The starting design was an antibody Fv modelled against small ribosomal subunit protein bS16 from Acidobacteriota, with loops from both chains gathered around a strongly basic stretch of the target. All structures and outcomes described here were computed, and none was measured in an experiment.

Target sequence: MLSIRLARNGAKKRPFYHIVVSENDRIPTGRAIEILGFVNPIATNGETVRIDGEKAKAWIAKGAQPSKTVLELFKKNAIL

Starting design: VH: EVQLVESGGGLIQPGGSLRLSCVVSGFTISDYFMSWIRQAPGKGLEWVSVIEFSGSTQYADSVKGRFTISRDSSQNTLYLQMNSLRAEDTAVYYCAREGFGDWAWGQGTLVTVSS VL: DIQMTQSPSPLSASVGDRVTITCQASQDIDKYLNWYQQKPGKAPKLLIHDASSLQAGVPSRFSGSGSGTDFTFTISSLQPEDIATYYCQQGDDYPLTFGGGTKVEIK

Modelled complex:
Amino acid sequence: MLSIRLARNGAKKRPFYHIVVSENDRIPTGRAIEILGFVNPIATNGETVRIDGEKAKAWIAKGAQPSKTVLELFKKNAIL
Amino acid sequence: EVQLVESGGGLIQPGGSLRLSCVVSGFTISDYFMSWIRQAPGKGLEWVSVIEFSGSTQYADSVKGRFTISRDSSQNTLYLQMNSLRAEDTAVYYCAREGFGDWAWGQGTLVTVSS
Amino acid sequence: DIQMTQSPSPLSASVGDRVTITCQASQDIDKYLNWYQQKPGKAPKLLIHDASSLQAGVPSRFSGSGSGTDFTFTISSLQPEDIATYYCQQGDDYPLTFGGGTKVEIK
């Protein structure tokens, strides 16, 4: 199963997330097929979110399933 | 495939300086938090430093003011400048790409600080 | 800084035994704990992240549990190739910190 999810980088209290396409959310999260963008919740000057909307839509069309969090993120940013 | 290759270790006297390098391949270094972790001979693992996406840096208290982490995105290389070296800095130094379930490690480079 | 206390160290067991290693954090780290295996002369290998999530390719005899301050790592049936030192590591806050390690030996 293809999924689109947030992959955390950094410590919990210093978070940064890649938006990744991966093959299975039950298989360890170490291998992303592609990075679609990022979420930087602690950004002070600059982008808090960047999404490659064309790639995101293409992967969804191929059957990739966004996580609940990613789905809400995509809706908020006019991807879906 | 992901690879991290450290270099620059060696024998140095106390008070000396060394610069470690870590050349990475299979990913773009600026897309990840990058860390140095060290292990003294026969001892456990100690986190040394991180450089975050923004370029912000953090250091273990034991190395603050003496060590500087940096990166060069054009060369896909992580650096650790180590100044005012002490005997207790003797360790294998590992370059690591931080990740939630996606940590990747190099094989390490040995730094020996001895008179 | 978050102190990680790991026990036992060292540990001897027979092939086929259930091996249990514990790790205690000095403050609540939720589930943000990793387990590593390290063989002599090698870099640490991540086995388990987020307290209980197994890495791809890691045998199912390895498992982890716990949250908050108390965490457990288990090898359900020890194999000869499992001789290594095991480390816990918290991922809640910087500085990242490791347990002292548990050297697992056969017999």
């Amino acid at each position: 199963m293809l999924s689109i999810r947030l992959a955390r980088n950094g410590a919990k209290k210093r978070p940064f997330y890649h938006i990744v396409v991966s093959e299975n959310d039950r298989i360890p999260t170490g291998r992303a097929i592609e990075i679609l963008g990022f979420v930087n919740p602690i950004a002070t000057n600059g982008e808090t979110v960047r999404i490659d909307g064309e790639k995101a839509k293409a992967w969804i069309a191929k059957g990739a399933q966004p996580s609940k969090t990613v789905l809400e993120l995509f809706k908020k940013n006019a991807i879906l | 495939e992901v690879q991290l290759v450290e270099s620059g270790g060696g024998l140095i006297q106390p008070g000396g300086s060394l610069r470690l390098s870590c050349v990475v391949s299979g990913f773009t270094i600026s897309d990840y938090f990058m860390s140095w972790i060290r292990q003294a001979p026969g001892k456990g693992l100690e986190w040394v430093s991180v450089i975050e996406f923004s370029g912000s840096t953090q250091y273990a208290d034991s190395v603050k003011g003496r060590f500087t982490i940096s990166r060069d995105s054009s060369q896909n290389t992580l650096y650790l400048q180590m100044n005012s070296l002490r005997a207790e800095d003797t360790a294998v130094y590992y370059c690591a790409r931080e990740g939630f379930g996606d940590w990747a490690w190099g094989q390490g480079t040995l730094v020996t600080v001895s008179s | 800084d978050i102190q990680m206390t790991q026990s036992p160290s060292p540990l001897s067991a027979s092939v086929g035994d259930r091996v249990t290693i514990t790790c205690q954090a000095s403050q609540d780290i939720d589930k943000y704990l990793n387990w590593y295996q390290q063989k002599p002369g090698k870099a640490p290998k991540l086995l388990i992240h987020d307290a209980s999530s197994l890495q791809a390719g890691v045998p199912s005899r390895f498992s982890g549990s716990g949250s908050g301050t108390d965490f457990t790592f288990t090898i359900s049936s020890l194999q000869p190739e499992d001789i290594a030192t095991y480390y816990c590591q918290q991922g809640d806050d910087y500085p990242l910190t490791f347990g002292g390690g548990t050297k697992v030996e056969i017999k």

Residues are numbered sequentially along each chain. Light-chain G91 and D92 made backbone hydrogen bonds to target K12, and D92 also bound the backbone and charged side chain of target K13. Heavy-chain E52 formed a salt bridge with target R14, while heavy-chain Y32 lay against target H18, and heavy-chain F33 and F53 against target F16. Each variant was compared with the reference, the best design up to that point.

The first variant combined heavy-chain F33H, S54D and F100V, and was predicted to boost binding greatly. In CDR-H1, H33 gave up the phenylalanine's contacts with target N9 and G10, stayed against target F16 and hydrogen-bonded to the backbone of target R14. In CDR-H2, D54 brushed target N40, where serine had made no steady contact. In CDR-H3, V100 still touched target R8 but lost a backbone hydrogen bond to it. That arginine also gained light-chain Y32 as a neighbor and light-chain D50 as a salt-bridge partner. No swap could be credited alone, and all three entered the reference.

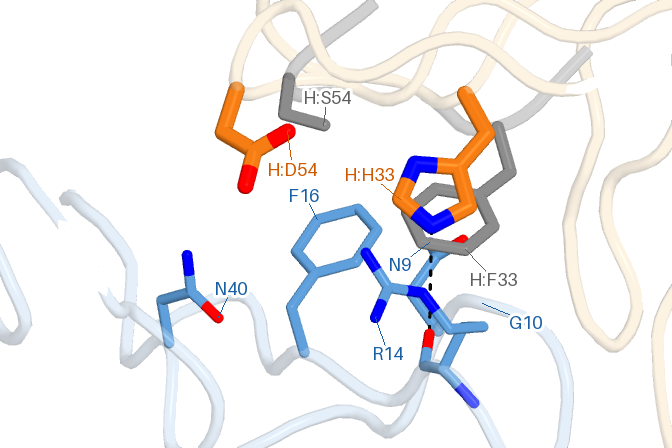
Heavy-chain F33H and S54D near target N9, R14, F16 and N40, with old side chains gray, new ones orange and target residues blue. Throughout, dashed lines are the polar contacts of just the one model drawn; the text counts only contacts that most of the models share.

Heavy-chain S56A and V100A, together with light-chain H49G, were predicted to weaken binding sharply. In the reference, these positions touched target R14 (lightly), R8 and T29, respectively. With all three trimmed, the antibody could not be placed reliably, so the cost of each stayed unknown.

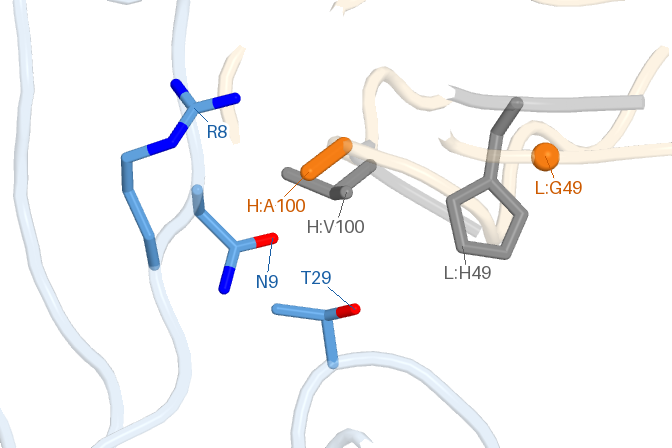
Heavy-chain V100A and light-chain H49G beside target R8, N9 and T29.

Light-chain Y32K, in CDR-L1, was computed to be very unfavorable. The tyrosine had rested against target R8 and K12, and no dependable complex emerged without it. Lysine probably both removed a useful flat surface and brought positive charge between positively charged neighbors.

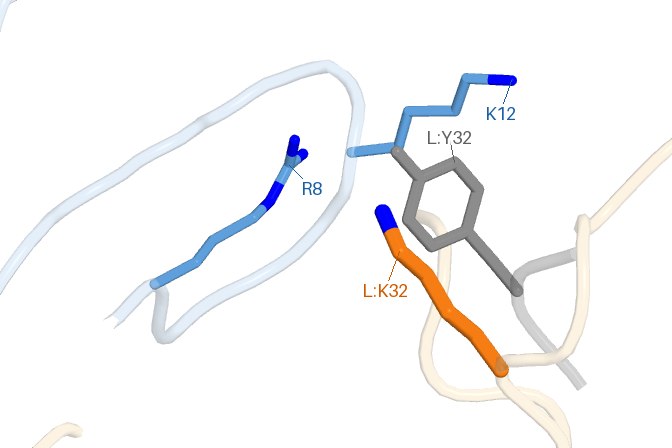
Light-chain Y32K with target R8 and K12.

For heavy-chain G101L, the prediction was much weaker binding. This CDR-H3 glycine had skimmed target T29, whereas leucine grazed target A7 and G30. The added bulk bought no firm packing and may have disturbed a loop that relied on glycine's flexibility.

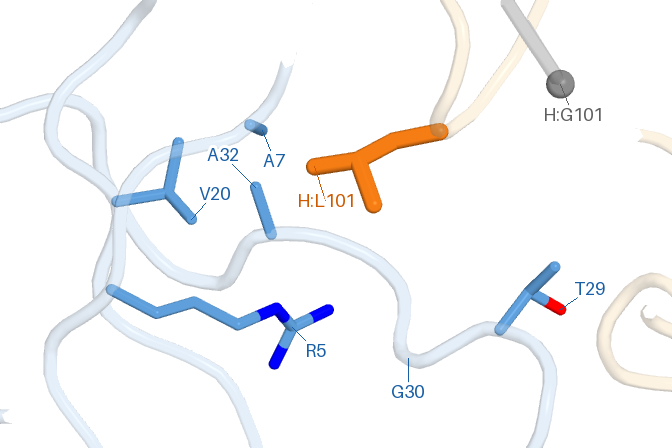
Heavy-chain G101L near target A7, T29 and G30.

Heavy-chain Y32Q was predicted to diminish binding substantially. The CDR-H1 ring had lain against target H18 and I35, but glutamine made only glancing contact with target N9 and H18. A flexible polar chain seemed a poor substitute for an aromatic face on this strand surface.

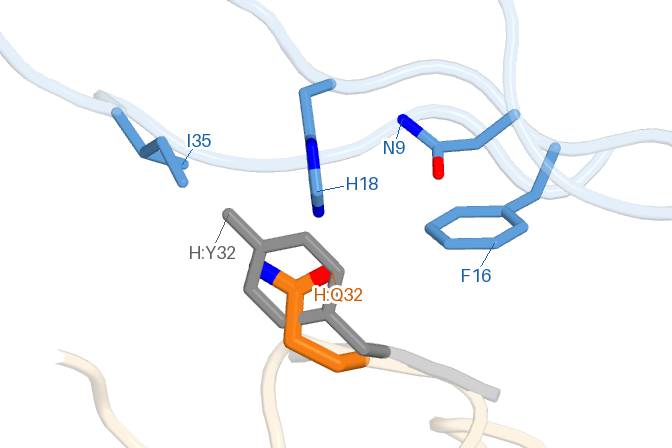
Heavy-chain Y32Q among target N9, F16, H18 and I35.

With heavy-chain G99S, predicted binding was essentially unchanged. Glycine and serine both just reached target N9, suggesting room in CDR-H3 for a small side chain but little to gain from it. The reference kept glycine.

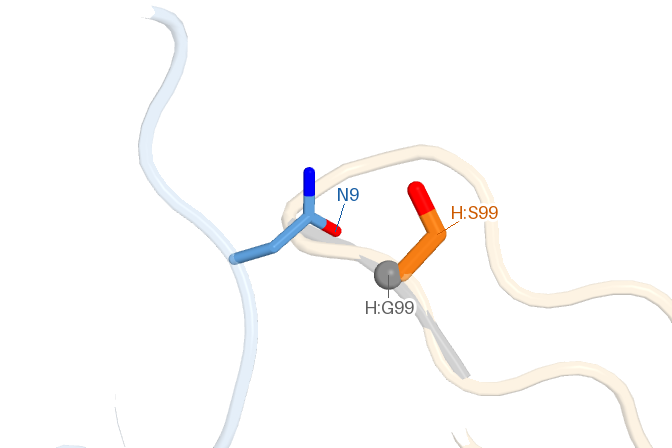
Heavy-chain G99S next to target N9.

At the same position, heavy-chain G99D was computed to be unfavorable. Aspartate turned the faint contact with target N9 into a hydrogen bond, so the contacts alone did not explain the result. Shielding a charged group from water may have cost more than the bond returned.

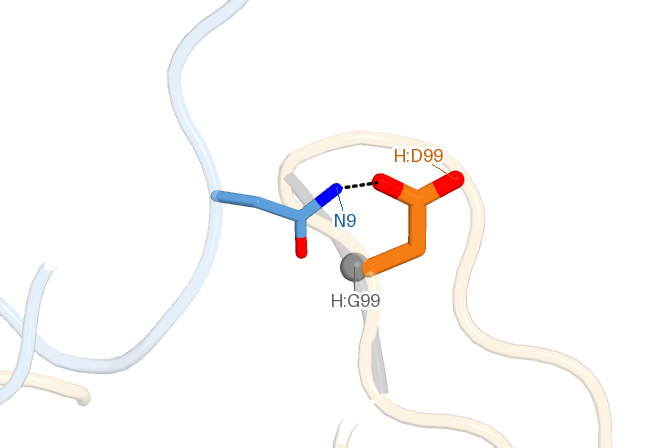
Heavy-chain G99D next to target N9.

Combining heavy-chain Y32F and F53M with light-chain D92Q was predicted to weaken binding severely. In the reference, Y32 met target H18 and I35, F53 met target F16, F38 and N40, and D92 held target K12 and K13. The variant's placement was uncertain. Glutamine could not preserve the salt bridge to K13, a plausible cost that could not be separated from the other swaps.

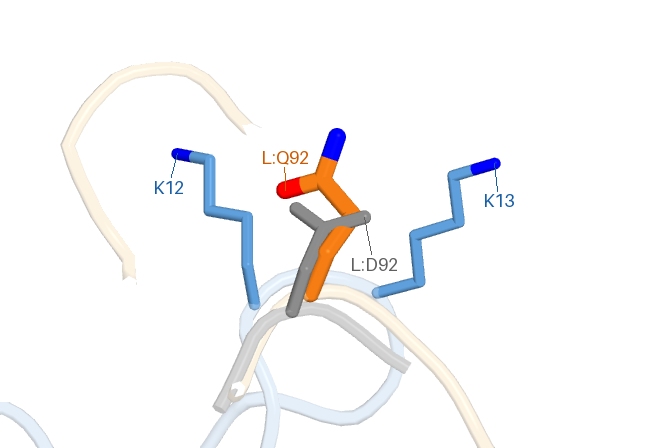
Light-chain D92Q with target K12 and K13.

Light-chain A56V, D93N and L96I were together computed to be strongly unfavorable. A56 in CDR-L2 had no lasting target contact, while in CDR-L3, D93 leaned on target K13 and L96 grazed target A11. No trustworthy arrangement was found. Removing negative charge near a lysine may have mattered, though loop shape could also have changed.

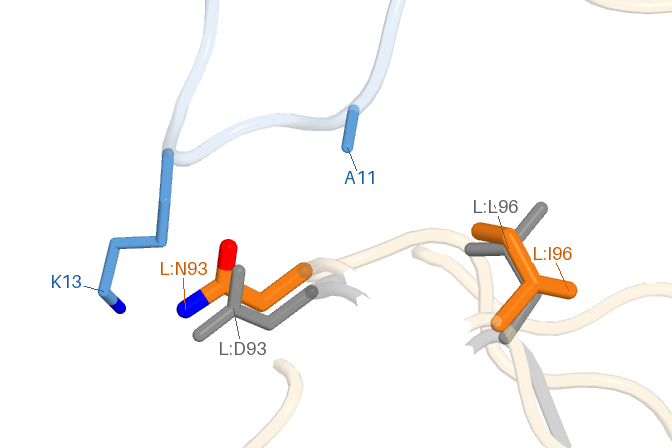
Light-chain D93N and L96I near target A11 and K13.

A large drop in binding was predicted for heavy-chain Y32G and G101N with light-chain Y94I. These removed the ring against target H18 and I35, enlarged the glycine near target T29, and replaced the CDR-L3 ring against target A11 and R14. The resulting model was too uncertain to read, although both heavy-chain positions had already proved sensitive alone.

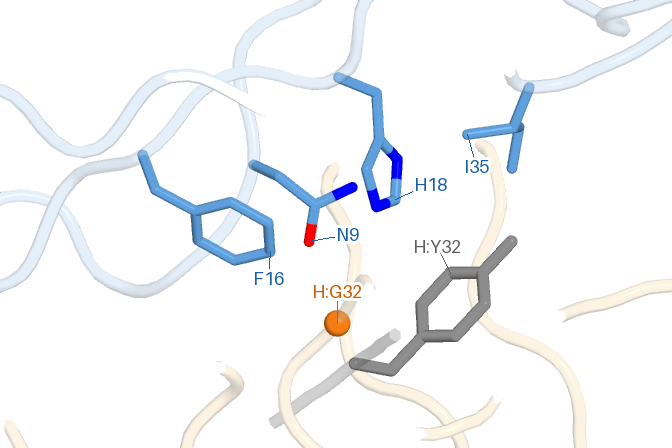
Heavy-chain Y32G among target N9, F16, H18 and I35.

Light-chain H49A was predicted to diminish binding. This framework histidine had sat against target T29, and alanine made no steady contact with the target. Even a residue outside the CDRs apparently contributed useful surface.

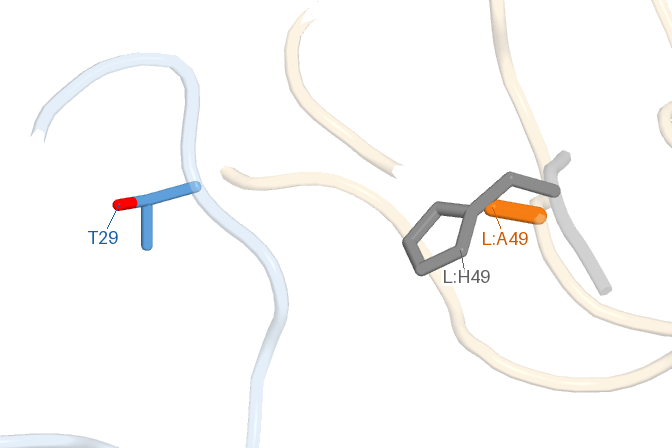
Light-chain H49A beside target T29.

Light-chain G91R, in CDR-L3, left computed binding about where it was. Arginine retained the backbone hydrogen bond to target K12 and added a bond to the backbone of target G10. However, heavy-chain V100 and light-chain Y32 both lost touch with target R8. Gain and loss may have cancelled, and the swap was not kept.

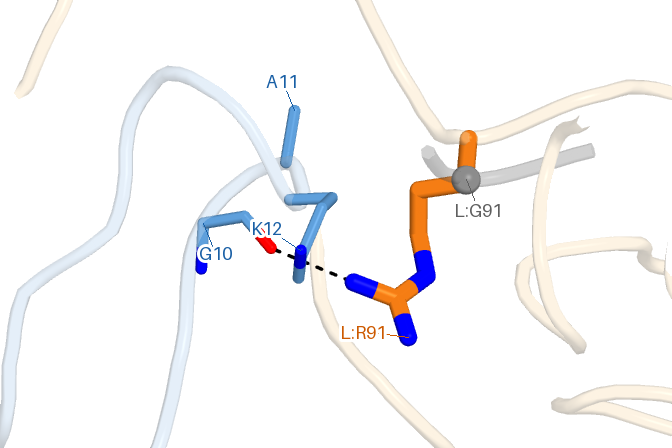
Light-chain G91R near target G10, A11 and K12.

Heavy-chain F53G was computed to be highly unfavorable. The CDR-H2 phenylalanine had covered target F16, F38 and N40, and with glycine the antibody found no convincing fit. The target's aromatic patch probably needed a nonpolar partner.

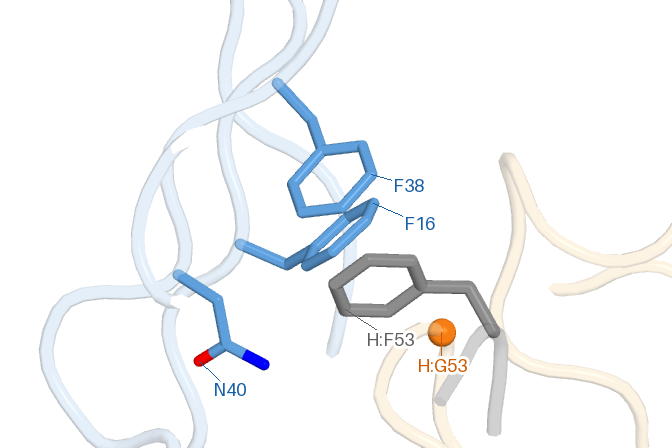
Heavy-chain F53G facing target F16, F38 and N40.

Heavy-chain V100R was predicted to weaken binding considerably. Valine had nestled against target R8, and the arginine variant gave no reliable complex. A long, positive side chain there would likely have crowded and repelled the target's own arginine.

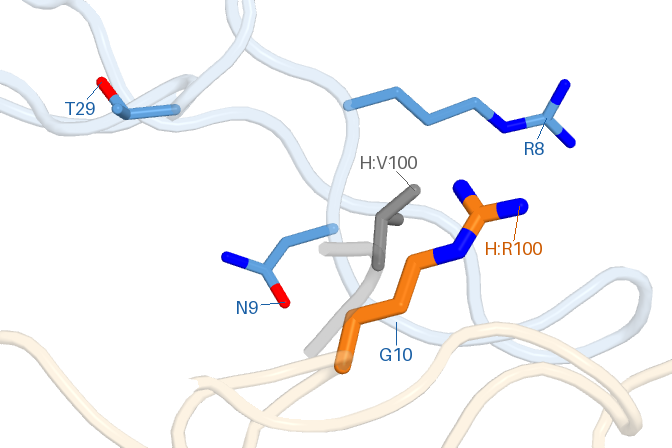
Heavy-chain V100R near target R8, N9, G10 and T29.

Heavy-chain F53V was predicted to strengthen binding. Valine let go of target N40 but stayed against target F16 and F38. Heavy-chain D54 now touched target A43 and hydrogen-bonded to the backbone of target T44, while heavy-chain D31 gained a salt bridge with target R50. Unlike glycine, valine kept nonpolar cover, and being smaller than phenylalanine perhaps let its neighbors settle closer. This variant became the reference.

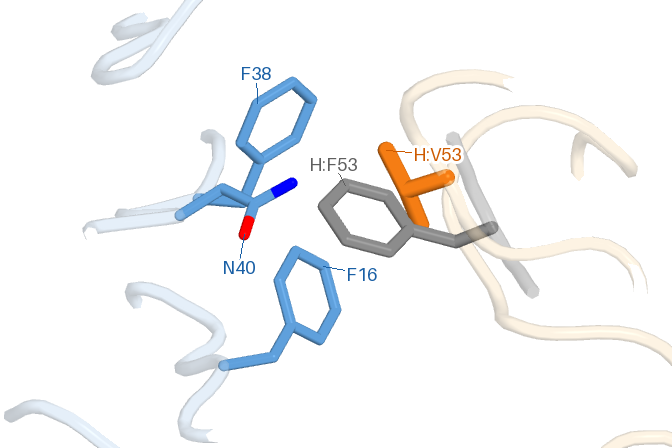
Heavy-chain F53V facing target F16, F38 and N40.

Light-chain Y32D was computed to be unfavorable. Aspartate stayed against target K12 and formed a salt bridge with target R8, and light-chain D30 paired with K12. But light-chain D50 lost its own bridge to R8, and heavy-chain Y32 came away from target I35. R8 had merely changed partners. Since either charge fared worse than tyrosine here, the ring itself probably mattered.

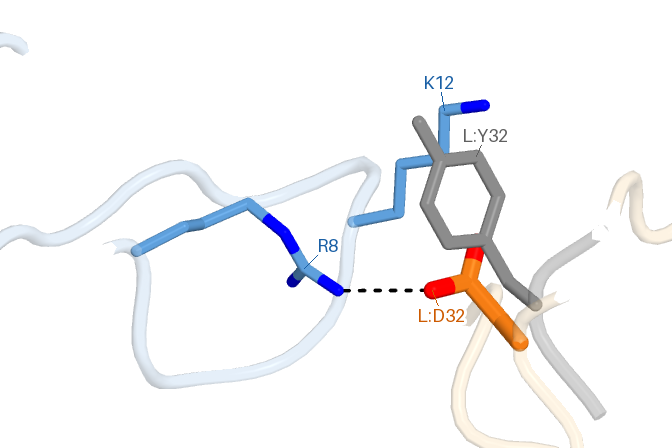
Light-chain Y32D with target R8 and K12.

Light-chain K31N was predicted to boost binding. Neither residue at this CDR-L1 position held a steady target contact. Nearby, though, light-chain D30 gained packing and a salt bridge with target K12, and light-chain D92 also lay against that lysine. Removing a positive charge may have freed D30 to pair with the target. The swap was carried forward.

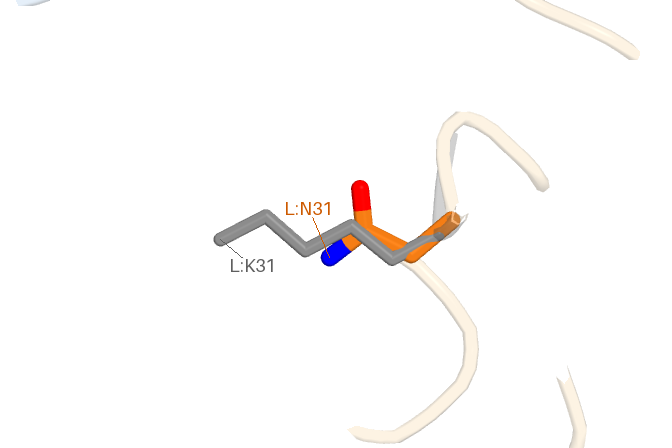
Light-chain K31N, with no target residue close enough to be drawn.

That variant was the best overall, carrying heavy-chain F33H, F53V, S54D and F100V and light-chain K31N. It was predicted to bind far more strongly than the starting design, with a confidently modelled interface.

Final design: VH: EVQLVESGGGLIQPGGSLRLSCVVSGFTISDYHMSWIRQAPGKGLEWVSVIEVDGSTQYADSVKGRFTISRDSSQNTLYLQMNSLRAEDTAVYYCAREGVGDWAWGQGTLVTVSS VL: DIQMTQSPSPLSASVGDRVTITCQASQDIDNYLNWYQQKPGKAPKLLIHDASSLQAGVPSRFSGSGSGTDFTFTISSLQPEDIATYYCQQGDDYPLTFGGGTKVEIK

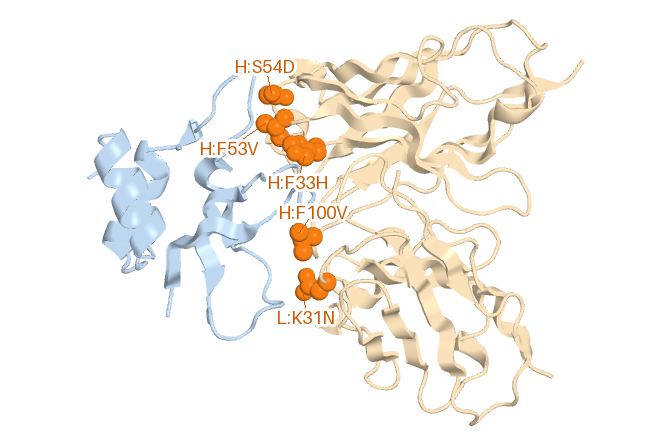
The whole final complex, with the target pale blue, the binder pale orange and side chains that differ from the start as orange spheres.

Against this target, the predictions favored acidic side chains placed to meet its basic ones: light-chain D50 for target R8, light-chain D30 for target K12, light-chain D92 for target K13, heavy-chain E52 for target R14 and heavy-chain D31 for target R50. Backbone hydrogen bonds from light-chain G91 and D92 anchored the same basic loop, and a neutral residue was preferred to lysine at light-chain 31.

They also favored well-sized packing surfaces: tyrosine at heavy-chain 32 for target H18 and I35, tyrosine at light-chain 32 for target R8 and K12, and histidine at light-chain 49 for target T29. Compact, nonpolar valine suited heavy-chain 53 against target F16 and F38, and heavy-chain 100 against target R8. Heavy-chain H33 and D54 completed the interface, though neither was tested alone.

The predictions argued against positive charge beside target R8, bulk at heavy-chain 101, aspartate at heavy-chain 99 and removing the side chain at heavy-chain 53. A new hydrogen bond or salt bridge brought no predicted benefit when it came at the expense of existing contacts.